# Editing a nanobody against adenylate cyclase CyaB

The target is adenylate cyclase CyaB from Aeromonas hydrophila.

Target sequence: SSQHFQGRFEVEFKYRLSDVDAFTCALAALNPEVMLEDNQEQDSYFDTPEHSLAAEGKSLVIRTMQPSGIQLWIVKGPEADRCEAVNITDADKAASMLRTLGYRQVLAISKRRSIYFVGPFHVTRDHLEGIGDFAELAIMTDDEALLPDYRQQLQDLATRLGLSSAQLETRSYRTLCEQSLTLNSEKVPS

Starting nanobody, numbered sequentially along the chain: EVQLVESGGGLVQPGGSLRLSCAASGFDFDLYPFAWYRQAPGKGRELVAGIITDVSTNYADSVKGRFTISRDNAKNTLYLQMNSLRPEDTAVYYCAAYELINSSGLFIMHWGQGTLVTVSS

All structures and binding effects here are computed predictions, not experimental measurements.

1. Q: Ile101, in the binder's CDR3 loop, rests against target Phe5. With I101V, would the complex be more or less stable? A: About equally stable in the prediction, so the starting design remains the incumbent, the best so far. Valine still reaches Phe5, which suggests that isoleucine's extra carbon adds little.

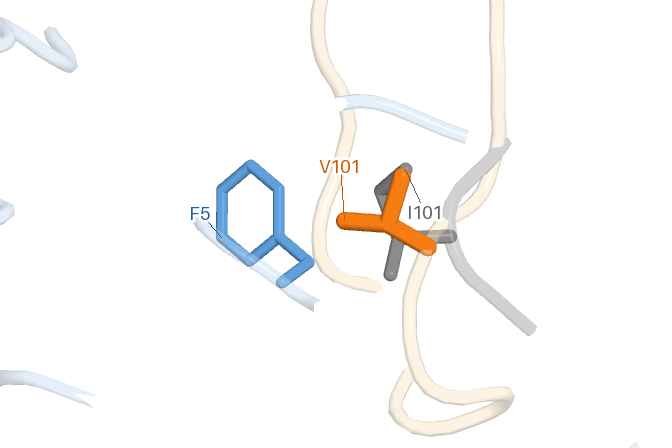
I101V beside target Phe5, with the old side chain gray, the new one orange and the target blue. Throughout, dashed lines are the polar contacts of just the one model drawn; the text goes by what most predictions agree on, which may be fewer bonds.

2. Q: Binder Ile52, in CDR2, touches target Ile70. Does I52T give a better, worse or equivalent binder? A: A far worse predicted binder, and the edit is dropped. No reliable bound arrangement emerges. Threonine is smaller and more polar, and probably makes a poor partner for the oily Ile70.

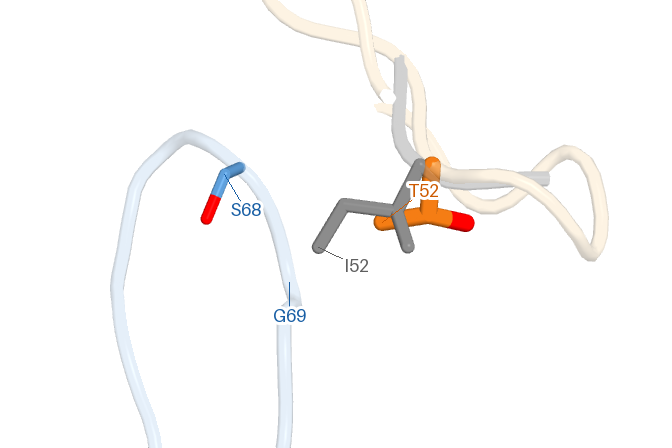
I52T with target Ser68 and Gly69.

3. Q: In CDR3, Ile101 touches target Phe5, Phe107 covers target Met65, Ile70 and Leu72, and Met109 meets target Leu36 while hydrogen-bonding to Met35, backbone to backbone. Do I101F, F107V and M109I improve binding? A: No, predicted binding stays about the same, and the incumbent stands. Phe101 adds target Ser2, Val107 gives up Leu72, and Ile109 keeps both of methionine's contacts. All three remain hydrophobic, which may be why the combination is tolerated.

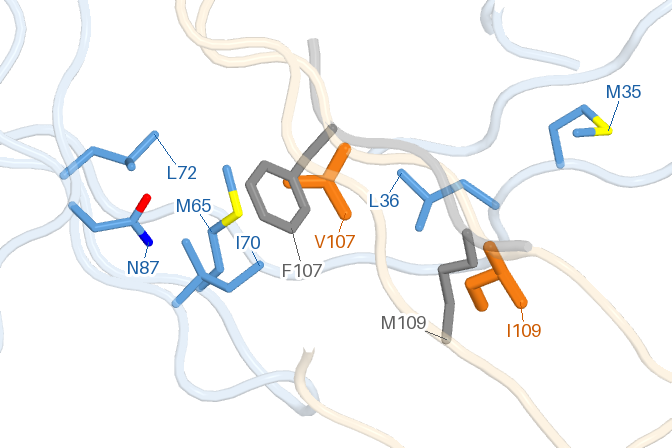
F107V and M109I among target Met35, Leu36, Met65, Ile70 and Leu72.

4. Q: Ile108 in CDR3 nestles against target Ser1, Phe5, Met35 and Ile115. Would I108A make the complex more or less stable? A: Less stable, as modelled, so isoleucine stays. Alanine touches target Phe117 instead, and the binder shifts, pulling its Pro33 and Ile52 off target Ile70. A lone methyl group is probably too short to span this hydrophobic patch.

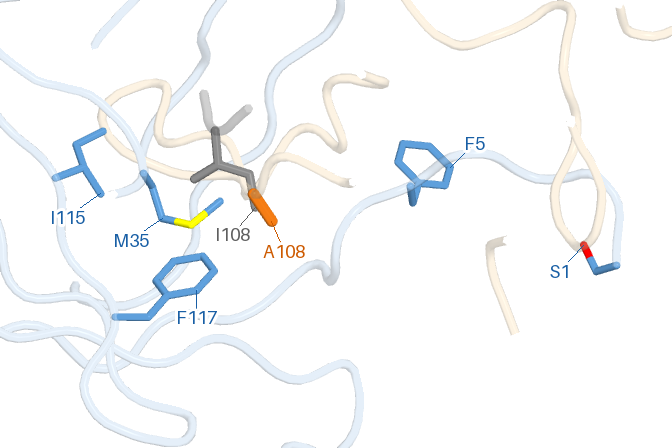
I108A with target Phe5, Met35, Ile115 and Phe117.

5. Q: Leu106 in CDR3 lies against target Phe5, Arg113 and Ile115, sharing Phe5 and Ile115 with binder Ile108. Is the variant with L106Y and I108R better, worse or equivalent? A: Worse in predicted binding, and neither edit is kept. The binder moves, with Tyr106 hydrogen-bonding to target Glu10 and touching Met140. Arg108 lands near target Arg8, where like charges may repel, though the two edits' effects cannot be separated.

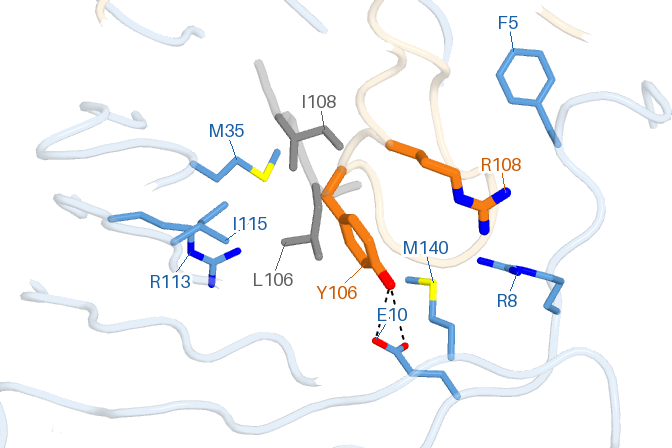
L106Y and I108R with target Phe5, Arg8, Glu10 and Met140.

6. Q: In CDR3, Leu100 touches target Leu72 and Ala85, Phe107 covers the target's Met65 patch, and Ile108 meets its Met35 patch. Do L100F, F107K and I108K strengthen binding? A: No, predicted binding is far worse, and the incumbent stays. The binder cannot be placed with confidence. Putting lysines against hydrophobic surfaces is a plausible cause, although the bulkier Phe100 could contribute.

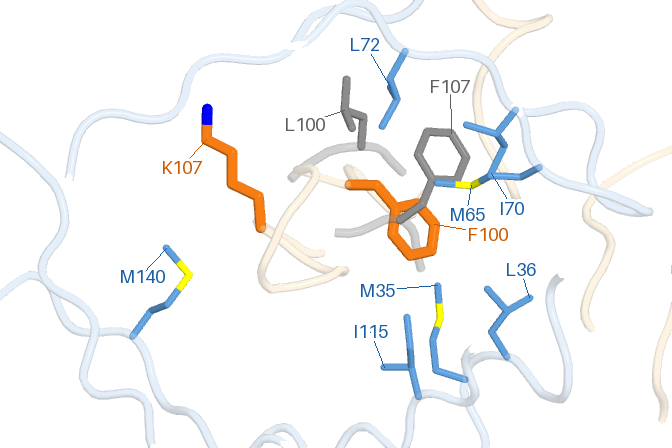
L100F and F107K with target Met35, Met65, Ile70 and Leu72.

7. Q: Asn102 in CDR3 grazes target Cys83, Glu84 and Ala85, while binder Leu106 and Ile108 both touch target Phe5 and Ile115. With N102S, L106G and I108R, would the complex be more or less stable? A: Far less stable by prediction, so the variant is set aside. There is no dependable structure to inspect, but removing two neighboring hydrophobic side chains may leave their shared patch uncovered.

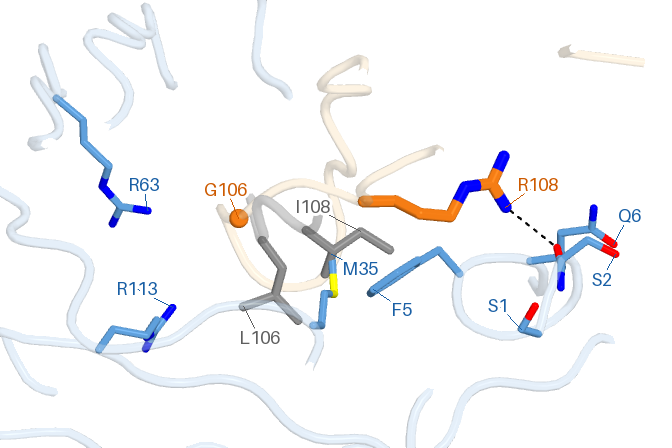
L106G and I108R with target Phe5, Met35, Arg63 and Arg113.

8. Q: Pro33 in CDR1 touches target Ile70, and binder Leu100 meets target Leu72 and Ala85. Do P33W and L100V give a better, worse or equivalent binder? A: A far worse one, as computed, and both edits are discarded. How it would sit on the target is uncertain. Tryptophan may crowd the interface, or valine may fall short of leucine's partners.

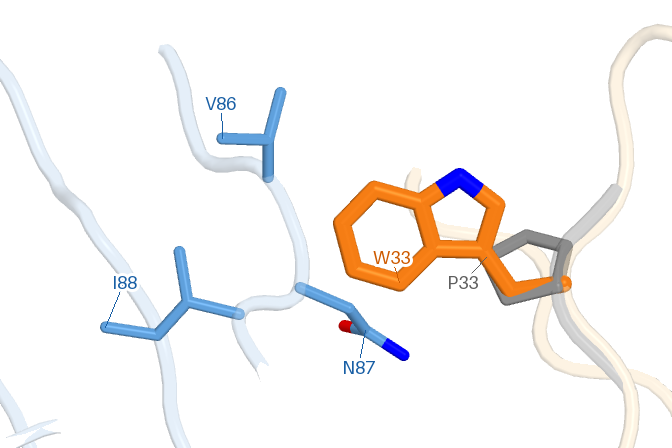
P33W with target Val86, Asn87 and Ile88.

9. Q: Does P33S, replacing that same proline beside target Ile70, improve binding? A: Yes, predicted binding goes up, and this variant becomes the incumbent. Ser33 makes no lasting target contact. Binder Phe107 gains target Leu36 and Asn39, while binder Leu106 loses target Arg113. The benefit looks indirect: removing a rigid proline may let the loops settle differently.

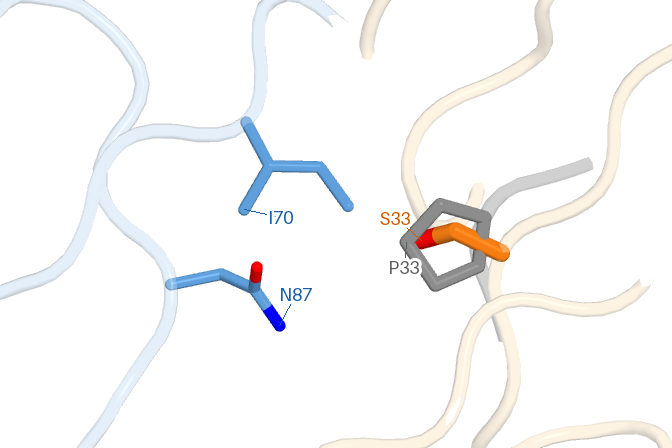
P33S with target Ile70 and Asn87.

10. Q: Binder Asn102 skims target Cys83 to Ala85, and binder Met109 pairs with the backbone of target Met35 and touches Leu36. Would N102M and M109F make the complex more or less stable? A: Far less stable than the incumbent in the prediction, so neither is kept. No trustworthy contacts are available to explain this, though either larger side chain might fit poorly.

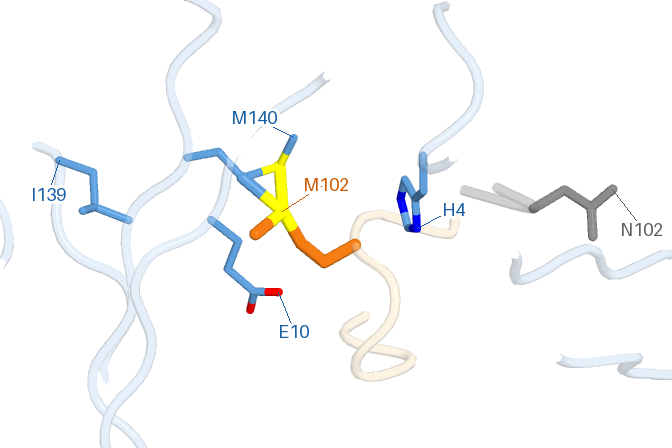
N102M with target His4, Glu10, Ile139 and Met140.

11. Q: Tyr98 in CDR3 leans on target Ser68 and Ile70, and binder Leu106 touches target Phe5. Is the variant with Y98W and L106Y better, worse or equivalent? A: Far worse in modelled binding, and the incumbent holds. No convincing complex forms in the prediction. Tryptophan may be too large beside Ile70, but this pair does not isolate it.

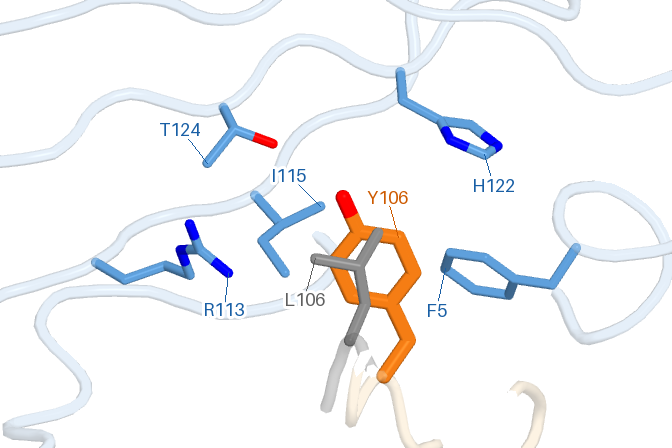
L106Y with target Phe5, Arg113 and Ile115.

12. Q: Ser104 in CDR3 brushes target Phe5 and Cys83, while binder Phe107 now contacts target Leu36, Asn39, Met65 and Ile70. Do S104R and F107V help binding? A: Yes, predicted binding rises, and both join P33S in the incumbent. Arg104 reaches target Met140, Val107 keeps Met65 and Ile70, and binder Leu106 regains target Arg113. Arginine's reach may add contact while valine preserves enough hydrophobic cover, but the credit belongs to the pair.

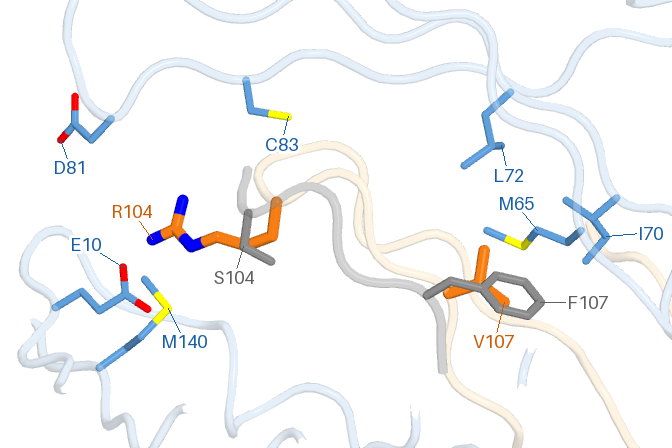
S104R and F107V with target Glu10, Met65, Ile70, Cys83 and Met140.

13. Q: Val55 in CDR2 touches target Thr89, and binder Val107 sits on target Met65 and Ile70. With V55G and V107P, would the complex be more or less stable? A: Far less stable, as computed, so both valines stay. Gly55 has no stable partner, Pro107 trades Ile70 for target Leu36, and the binder shifts, taking its Tyr98 off Ile70 too. The missing side chain, proline's constrained backbone or both could be responsible.

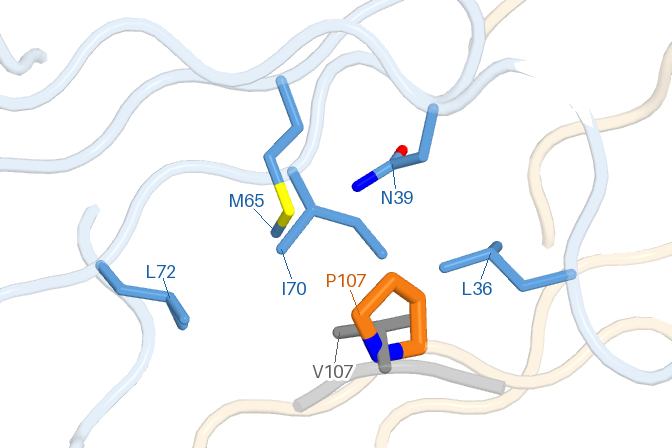
V107P with target Leu36, Met65 and Ile70.

14. Q: In CDR3, Asn102 lightly touches target Cys83 to Ala85, Gly105's backbone hydrogen-bonds to target Arg63, and Leu106 meets target Phe5, Arg113 and Ile115. Do N102S, G105A and L106Y give a better, worse or equivalent binder? A: A better predicted binder, and all three enter the incumbent. Ser102 hydrogen-bonds to the backbone of target Ala85. Ala105 keeps the Arg63 bond and adds target Ile74. Tyr106 retains leucine's partners and hydrogen-bonds to target Glu136. Together they appear to add contacts without sacrificing old ones. N102S and L106Y also occur in losing variants, so the accompanying edits probably matter.

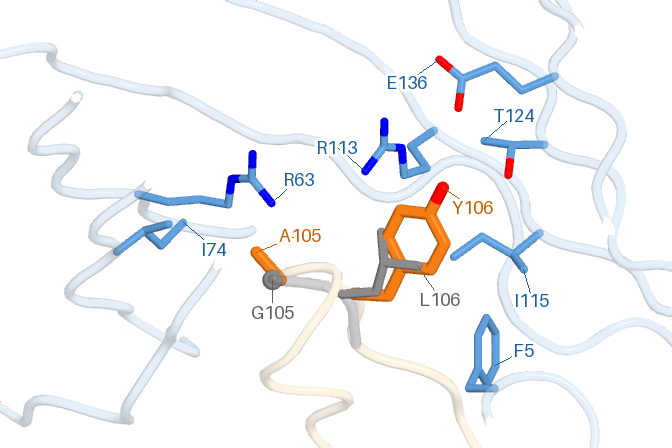
G105A and L106Y with target Phe5, Arg63, Ile74 and Glu136.

15. Q: Asp28 in CDR1 has no consistent target contact, Ser103 in CDR3 grazes target Cys83, and binder Ile108 touches target Phe5, Met35 and Ile115. Do D28T, S103G and I108R improve binding? A: No, predicted binding is about the same, and the incumbent remains. Thr28 and Gly103 gain no contacts. Arg108 lies along target Met35 and Phe117 and forms a salt bridge with Glu33, while binder Arg104 loses one with target Glu12. These changes may roughly cancel.

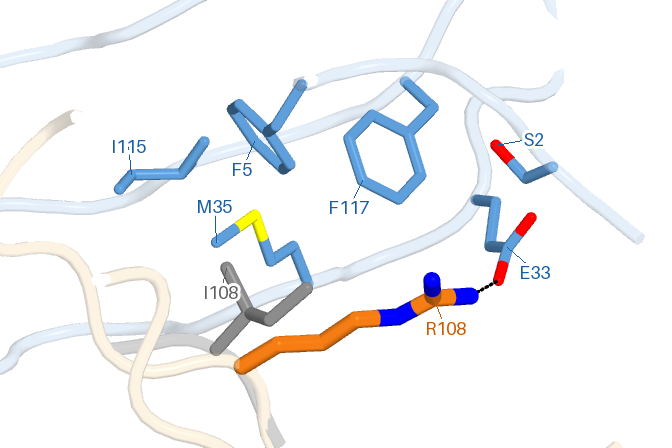
I108R with target Phe5, Glu33, Met35, Ile115 and Phe117.

The best design overall is variant 14, which carries P33S, N102S, S104R, G105A, L106Y and F107V. It is predicted to bind far better than the start, with a confidently modelled interface.

Final sequence: EVQLVESGGGLVQPGGSLRLSCAASGFDFDLYSFAWYRQAPGKGRELVAGIITDVSTNYADSVKGRFTISRDNAKNTLYLQMNSLRPEDTAVYYCAAYELISSRAYVIMHWGQGTLVTVSS

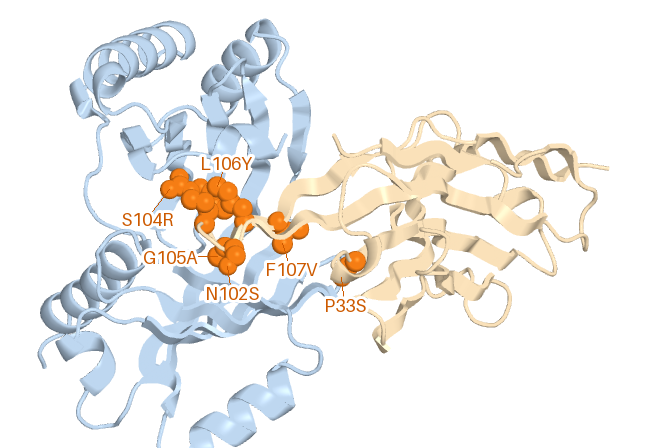
The final complex, with the target pale blue, the binder pale orange and side chains that differ from the start as orange spheres.

So what does CyaB want from a binder? The predictions favor a largely hydrophobic CDR3. Binder Tyr98, Leu100 and Val107 cover the target surface around Met65, Ile70 and Leu72, while binder Ile101, Tyr106 and Ile108 gather around target Phe5. Valine also serves at 101, and phenylalanine at 107. The backbones of binder residues 105 and 109 hydrogen-bond to target Arg63 and Met35, respectively.

Around that core, the predictions favor serine over proline at binder position 33, the only gain traced to a single edit. In combination, they favor a small hydrogen-bonding side chain at 102, alanine at 105, tyrosine at 106 and arginine at 104, which forms salt bridges with target Glu10 and Glu12 in the final model.

They disfavor threonine at binder position 52 and alanine at 108. Evidence from combined edits also argues against tryptophan at 33 or 98, glycine at 55 or 106, lysine or proline at 107, and methionine at 102 paired with phenylalanine at 109. A positive charge at 108 is tolerated in one variant, where it finds an acidic partner, but appears in no improvement, so isoleucine remains the safer choice.